# Reading an Interface Edit by Edit: A Minibinder on a Beta Flower Domain Protein

## The surface and the starting design

The surface to be covered is mixed. Loops bring lysines, prolines and small polar residues, two strands add a threonine and a valine, and a helix near the end of the chain offers greasy side chains beside a glutamine. It belongs to a 4-fold beta flower domain-containing protein from Alphaproteobacteria, and the sequence shown may be one domain of it. The binder is a 76-residue minibinder with three helices.

Every structure and outcome here is computed by a prediction model; nothing has been measured in a lab.

Target sequence: MDFFDKGGKATCYTPDGEHLYGWTGKPVGYFSDDRVYAFNGKLLGWFSDGWLYDRKNKPALFSSDASGGPTKPVLSVLPVKSVRSVRPIKSVRQVAHVRPVKSLSWSQYSSALYFQQ

Starting design: GPPLTEDQEDDLIFFGVYEQGLEATVKRLGAKIASGTASDKDRAAYNAAVAELNKPEHQATARMYEELERRRAAQQ

The two are predicted to dock like this:
Amino acid sequence: MDFFDKGGKATCYTPDGEHLYGWTGKPVGYFSDDRVYAFNGKLLGWFSDGWLYDRKNKPALFSSDASGGPTKPVLSVLPVKSVRSVRPIKSVRQVAHVRPVKSLSWSQYSSALYFQQ
Amino acid sequence: GPPLTEDQEDDLIFFGVYEQGLEATVKRLGAKIASGTASDKDRAAYNAAVAELNKPEHQATARMYEELERRRAAQQ
């Protein structure tokens, strides 16, 4: 499953439905239930209906079949996926705050910056 | 120097995030090794993270990331 930013640029992907990678093969995050985490345990937001939501529950990145978010742009051509690097261990997860009211406004983190929240 | 493309900036951001994950692994598992509570799996994961951080390609990419940060700071 491939994820795109608000400009339609391919940003990250998951080969296994659990781990998130950049196109150069760097593991940067993972899913735990409906939540998205960095490997250092920081909560990044939520995954639902094909959307990656940020910590304020604003839509940041989307899959091609995503629904219920802002109007999707035209998608750019996918780059070639590089060989994946060794994953860090999953550190103790931050306790997730209550999921805020869902927004239809694009996140300020609609890019690789999603993973640096 | 020339401005980085969006792809180059994203790649460097992902590199920095990845390095943070590896450093967290080394810190947490290093503490377990020092306290005598590390399992064999913990030791293997520690050694893999250290080996990855020591790769020449990782050192070269870290230098590019530092250059990006210097350029962004100079533009402010």

In the starting model, helix 1 of the binder does most of the touching. Its Asp7 and Asp10 form salt bridges with target Lys9. Ile13, Phe14 and Val17 meet the greasy patch around target Val28, Ala112, Leu113 and Phe115. Tyr18 lies against target Lys26, Pro27, Ser85, Val86 and Pro88, while Thr25 and Leu29 reach target Ile89.

Each design below is compared with the working design, the best so far. An edit such as A24V turns binder Ala24 into Val. Try to answer each question before reading on.

## A24V + H58F + T61V

What happens when three binder positions become more hydrophobic? Ala24, on helix 1, touches target Asn40. His58 and Thr61, on helix 3, have no steady contact with the target.

Prediction: the modelled interface improves, and all three edits are carried forward. Val24 now only brushes target Ser91, and positions 58 and 61 still touch nothing steadily. Asp10 gains a hydrogen bond to the backbone of target Ala112, but the contacts don't show which edit helps.

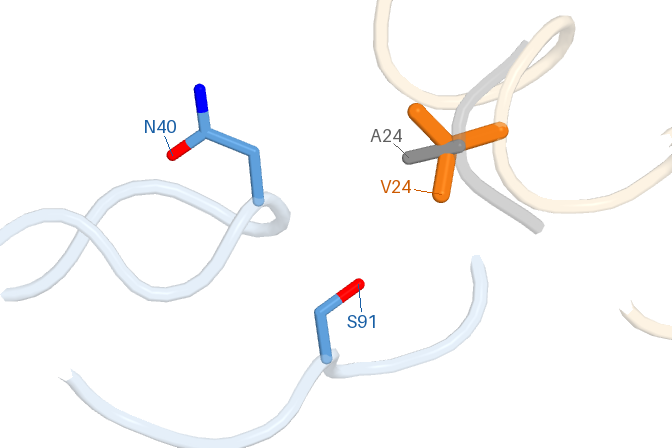
Close-up of A24V, with the old side chain gray, the new one orange, and target residues Asn40 and Ser91 blue. Only one of the repeated predictions is pictured each time, with dashes for its possible hydrogen bonds; the text follows the consensus of the predictions, so the two can differ.

## D11E + I13Q + F15Y

Can helix 1 take more polar atoms? Asp11 grazes target Thr24, Ile13 sits on target Ala112, Leu113 and Gln116, and Phe15 rests on target Lys26.

Prediction: the modelled interface deteriorates, so the working design stays as it was. Glu11 gains a hydrogen bond to Thr24, Gln13 gains bonds to Gln116, and Tyr15 still touches Lys26. Elsewhere, Glu57 loses its salt bridge with Lys26. A polar Gln13 probably suits the greasy side of this patch less well than Ile, though the edits came together.

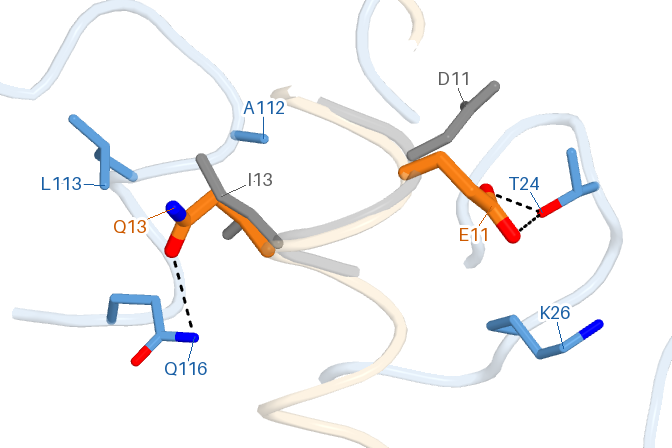
Close-up of I13Q and D11E, with target residues Thr24, Lys26, Ala112, Leu113 and Gln116.

## D11N + Q20D + R28I

What if one charge goes, another appears, and an arginine turns greasy? Asp11 grazes target Thr24, Gln20 has no steady contact, and Arg28 touches target Ile89 and hydrogen-bonds to target Ser91.

Prediction: the three edits together are harmless, leaving the interface about level, and the working design is kept. Asn11 still grazes Thr24, Asp20 gains a hydrogen bond to target Asn40, and Ile28 keeps Ile89 but loses Ser91. The bond gained may offset the one lost.

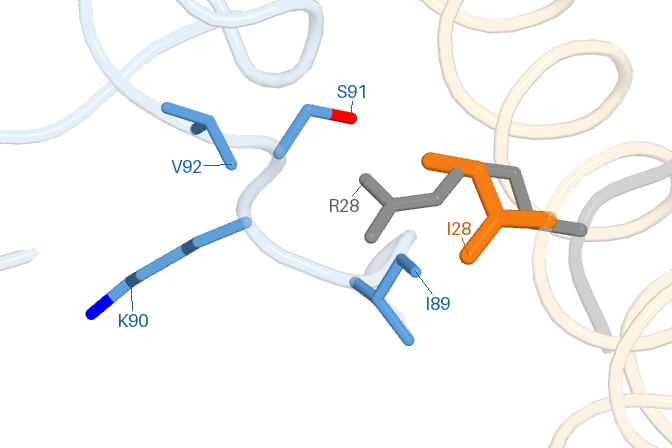
Close-up of R28I, with target residues Ile89, Lys90, Ser91 and Val92.

## I13V + E69D + R72D

Does Ile13 need its full size? It covers target Ala112, Leu113 and Gln116. Glu69 and Arg72, on helix 3, have no steady contact.

Prediction: the modelled interface barely changes, and the working design stays. Val13 touches the same three target residues, and positions 69 and 72 remain out of contact. Val is smaller than Ile but just as hydrophobic, which probably suffices here.

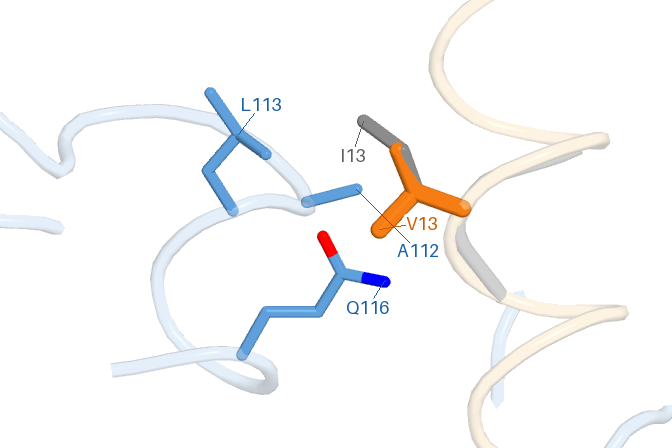
Close-up of I13V, with target residues Ala112, Leu113 and Gln116.

## E6R + D10W

What becomes of the acidic start of helix 1 when both residues change? Glu6 grazes target Lys9. Asp10 forms a salt bridge with Lys9, touches target Ala112 and bonds to its backbone, although target Asp5, of like charge, is close by.

Prediction: the pair is very harmful, and neither edit is kept. The binder shifts in the model, Arg6 has no steady contact, and Trp10 lands on target Gln116. The likely reason is lost negative charge opposite Lys9, with the two edits' shares unknown.

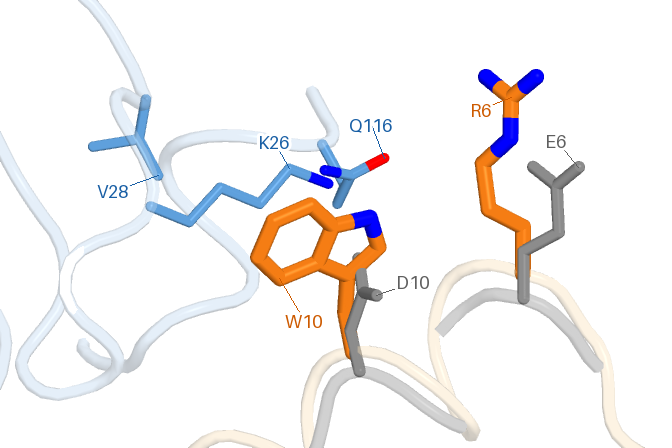
Close-up of D10W and E6R, the old binder laid onto the new pose, with target residues Lys26, Val28 and Gln116.

## T25F + E57S

Can a large aromatic ring replace a small threonine near target Ile89? Thr25 touches Ile89 and hydrogen-bonds to its backbone. Glu57, on helix 3, forms a salt bridge with target Lys26.

Prediction: the modelled interface deteriorates sharply, and the working design is unchanged. Phe25 still touches Ile89 but without the hydrogen bond, and Ser57 touches nothing steadily. Phe's bulk may fit poorly, but the lost salt bridge could matter too.

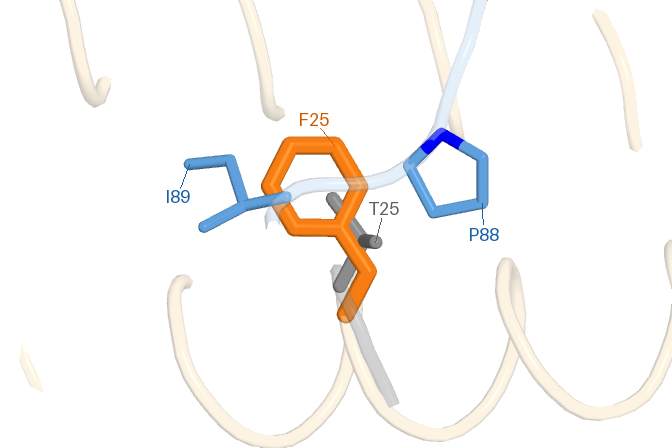
Close-up of T25F, with target residues Pro88 and Ile89.

## V17K + T25E

How does helix 1 respond to two charged side chains? Val17 sits against target Val28, Phe115 and Gln116, and Thr25 against target Ile89, with a hydrogen bond to its backbone.

Prediction: these edits are expected to be severely harmful, and they are dropped. The model no longer places the binder reliably, so no new contacts can be read. A charged Lys17 beside Val28 and Phe115 is a plausible cause, but Glu25 may share the blame.

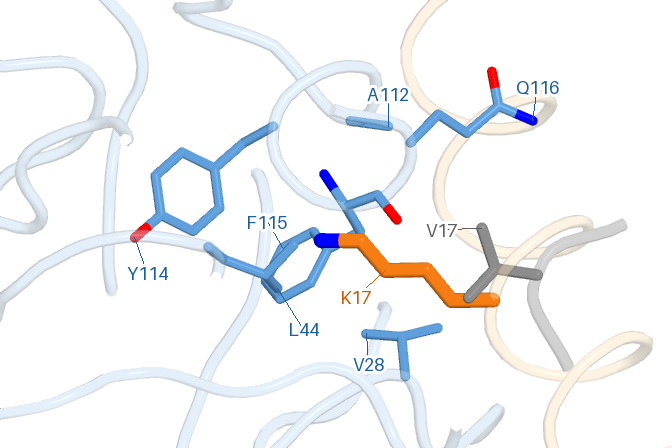
Close-up of V17K, the variant laid onto the earlier design's pose, with target residues Val28, Leu44, Ala112, Tyr114, Phe115 and Gln116.

## E23Q + L68F

Can edits away from the target matter? Neither Glu23 on helix 1 nor Leu68 on helix 3 has a steady target contact.

Prediction: the modelled interface improves, and both edits join the working design. Gln23 and Phe68 still don't touch the target. Asp10's bond to the Ala112 backbone and Glu57's salt bridge with Lys26 even disappear, so the contacts don't explain the gain.

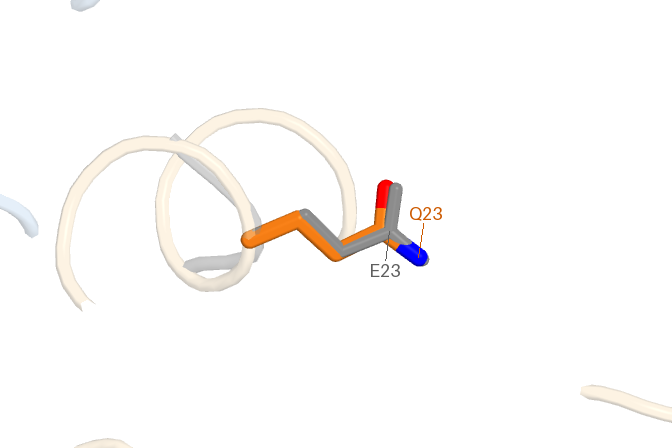
Close-up of E23Q, with no target residue close enough to be drawn.

## I13K + Y65L

Would a lysine do at position 13? Ile13 covers target Ala112, Leu113 and Gln116. Tyr65, on helix 3, hydrogen-bonds to Gln116.

Prediction: a large loss, so the working design stands. The binder has no trustworthy placement, and new contacts can't be listed. Lys13 probably puts a charge where a greasy side chain is wanted, though Y65L also removes a hydrogen-bonding group.

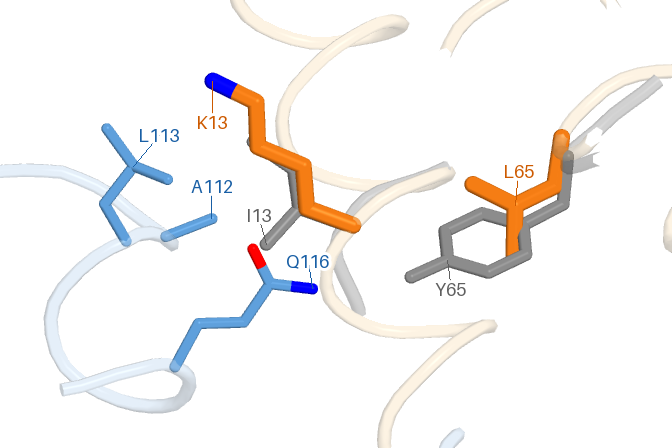
Close-up of I13K and Y65L, the variant laid onto the earlier design's pose, with target residues Ala112, Leu113 and Gln116.

## F14L + T25M

Does position 14 need an aromatic ring? Phe14 touches target Thr11, Gly22, Val28, Ala112 and Phe115. Thr25 touches target Ile89 and bonds to its backbone.

Prediction: the interface holds about even, and the working design is retained. Leu14 keeps Val28, Ala112 and Phe115 but gives up Thr11 and Gly22. Met25 loses the hydrogen bond and touches Pro88 as well as Ile89. Both new side chains are still hydrophobic, which may be enough.

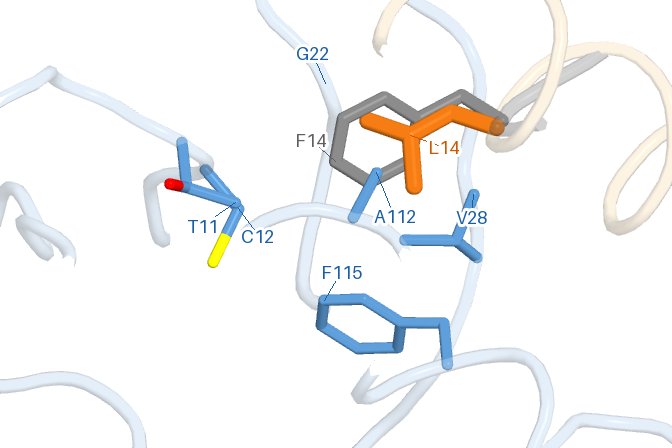
Close-up of F14L, with target residues Thr11, Cys12, Gly22, Val28, Ala112 and Phe115.

## F14M + V17S + G21Y

What if the greasy stretch is rearranged? Phe14 touches target Thr11, Gly22, Val28, Ala112 and Phe115, Val17 touches Val28, Phe115 and Gln116, and Gly21 grazes Pro88.

Prediction: no real change, and the working design stays in place. Met14 keeps all of Phe14's contacts, while Ser17 has only a hydrogen bond to Gln116. Tyr21 reaches target Val28, Phe39, Asn40 and Pro88, and this new contact may make up for what Val17 gave.

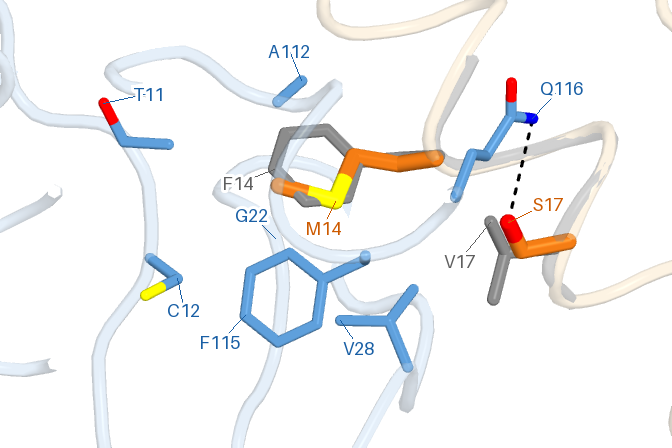
Close-up of F14M and V17S, with target residues Thr11, Cys12, Gly22, Val28, Ala112, Phe115 and Gln116.

## D10H + D11F + Y18H

How much rests on two aspartates and a tyrosine? Asp10 bridges to target Lys9 and touches Ala112, and Asp11 touches Thr24. Tyr18 covers target Lys26, Pro27, Ser85, Val86 and Pro88, with a hydrogen bond to the Val86 backbone.

Prediction: the modelled interface deteriorates greatly, and none of the edits is kept. The model gives no dependable placement to read. Losing negative charge near Lys9 probably hurts, but the edits can't be separated.

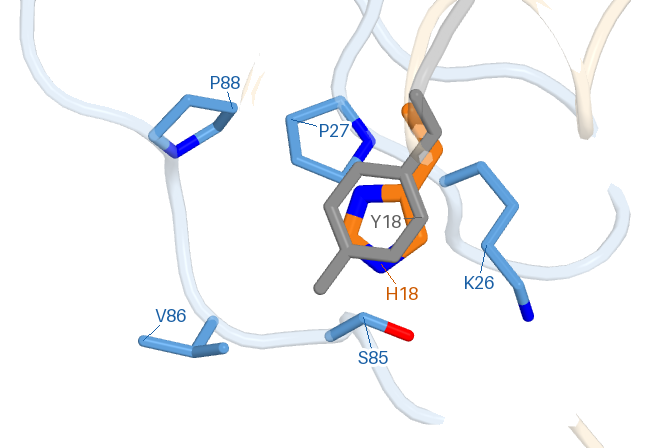
Close-up of Y18H, the variant laid onto the earlier design's pose, with target residues Lys26, Pro27, Ser85, Val86 and Pro88.

## D7Q + R28V

Are these two polar contacts essential? Asp7 forms a salt bridge with target Lys9, and Arg28 touches target Ile89 and hydrogen-bonds to Ser91.

Prediction: the pair is harmless, with no clear gain, and the working design remains. Gln7 merely brushes target Lys9, Ala10 and Trp23, and Val28 touches only Ile89. Asp10 still offers a negative charge to Lys9, which may cushion the loss.

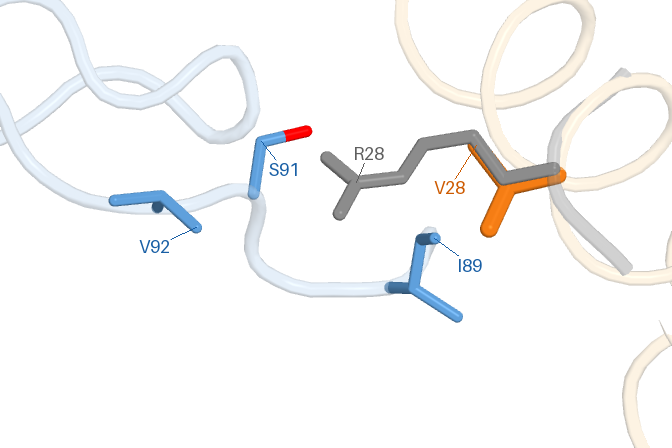
Close-up of R28V, with target residues Ile89, Ser91 and Val92.

## G21P + L22W

Can the middle of helix 1 accept a proline followed by a large ring? Gly21 grazes target Pro88, and Leu22 grazes Val86 and Pro88.

Prediction: this is strongly harmful, and the working design is left alone. The placement is too uncertain to yield contacts. Proline tends to disrupt a helix when placed mid-way, a likely cause here, although Trp22's bulk may add to it.

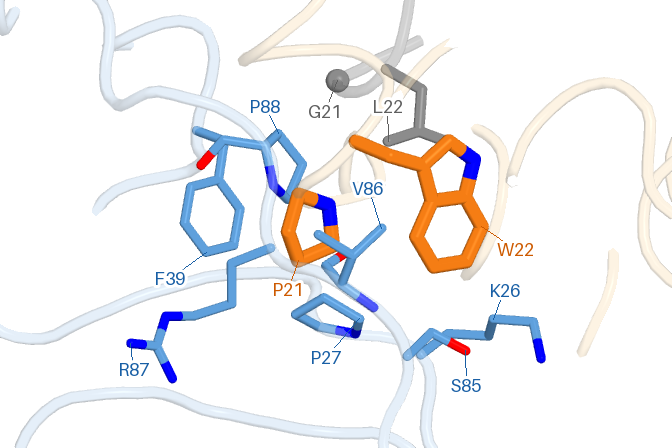
Close-up of L22W and G21P, the variant laid onto the earlier design's pose, with target residues Lys26, Pro27, Phe39, Ser85, Val86, Arg87 and Pro88.

## F14L + R28E

What if Leu14 returns, now beside a reversed charge at position 28? Phe14 touches target Thr11, Gly22, Val28, Ala112 and Phe115. Arg28 touches Ile89 and hydrogen-bonds to Ser91.

Prediction: the modelled interface improves, and both edits are carried forward. Leu14 keeps Val28, Ala112 and Phe115, and Glu28 keeps both of Arg28's contacts. These contacts don't explain the gain, and neither edit can be credited alone.

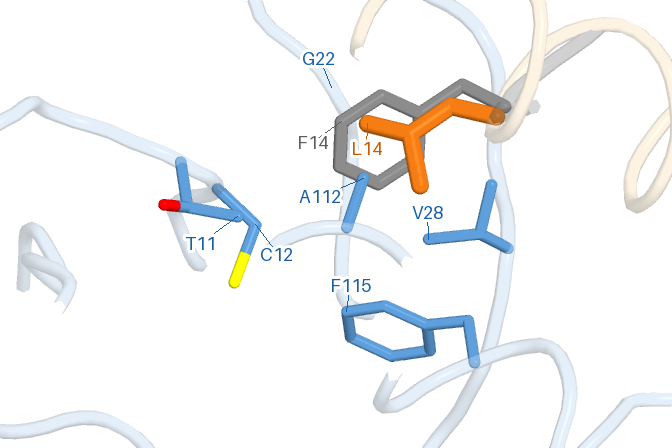
Close-up of F14L, with target residues Thr11, Cys12, Gly22, Val28, Ala112 and Phe115.

## D10E + I13L

Do close relatives serve as well? Asp10 bridges to target Lys9 and touches Ala112, and Ile13 covers Ala112, Leu113 and Gln116.

Prediction: about the same, so the working design stays. Glu10 loses the salt bridge but bonds to the Ala112 backbone, and Leu13 keeps all of Ile13's contacts. Each edit preserves the character of the side chain, acidic or greasy, which probably explains the small effect.

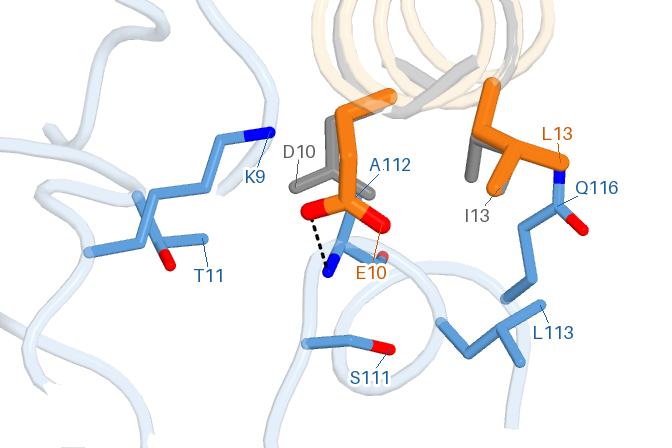
Close-up of D10E and I13L, with target residues Lys9, Thr11, Ser111, Ala112, Leu113 and Gln116.

## Q20T + E28I

Do two hydrogen bonds at the edge matter? Gln20 bonds to target Asn40, and Glu28 bonds to Ser91 while touching Ile89.

Prediction: the loss of both is harmless, and the working design is unchanged. Thr20 only brushes Asn40, and Ile28 keeps Ile89 alone. These polar contacts are probably minor contributors.

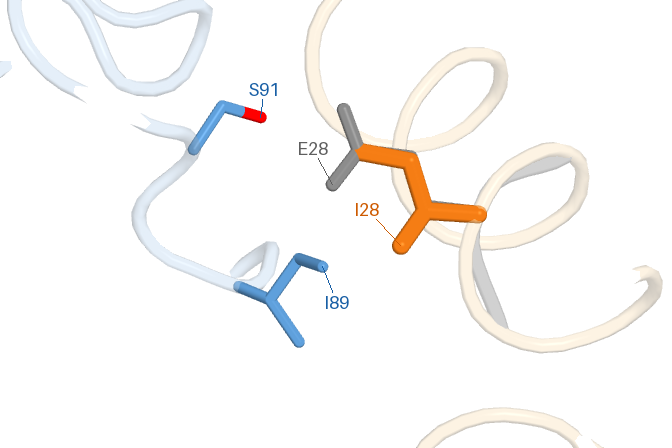
Close-up of E28I, with target residues Ile89 and Ser91.

## The best design

The best design overall is the one from F14L + R28E, which also carries A24V, H58F, T61V, E23Q and L68F. Its modelled interface is far better than the starting design's.

Final design: GPPLTEDQEDDLILFGVYEQGLQVTVKELGAKIASGTASDKDRAAYNAAVAELNKPEFQAVARMYEEFERRRAAQQ

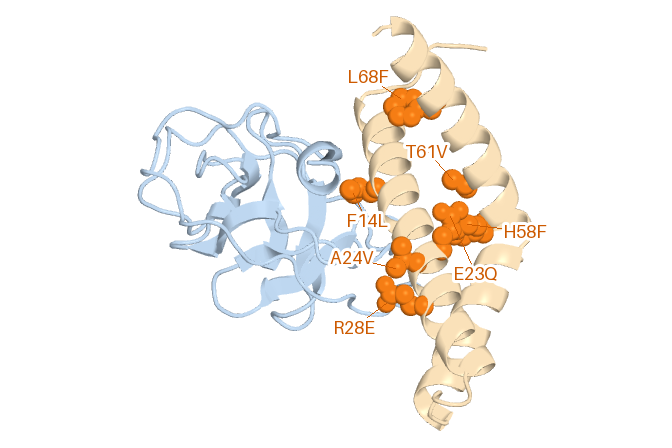
The whole final complex, with the target pale blue, the binder pale orange, and the side chains that differ from the start as orange spheres.

## What this target wants from a binder

The predictions favor a greasy stripe on helix 1 of the binder. Position 13 wants a hydrophobic side chain: Ile, Val and Leu all hold up against target Ala112, Leu113 and Gln116, while designs with Gln or Lys there fare worse. Position 14 accepts Phe, Leu or Met. At position 17, Val suits target Val28 and Phe115, Ser is tolerated alongside other edits, and Lys appears in a failing design.

Near target Lys9, the predictions favor an acid at position 10. Asp and Glu both serve, while the designs with Trp or His there do far worse, always with other edits present. Position 7 is more forgiving, since Gln passes.

Tyr18 has the broadest set of contacts with the loops around target Lys26 and Val86, and is best kept, though its one replacement came with two others. At position 25, Thr and Met hold up, while the designs with Phe or Glu fail. Position 28 is permissive, and so is position 20.

What to avoid, then, is a charge in the greasy stripe, loss of the acid facing Lys9, and probably a proline within helix 1. Finally, some predicted gains came with edits that don't touch the target, so positions outside the interface deserve testing too, even when the contacts can't say why they help.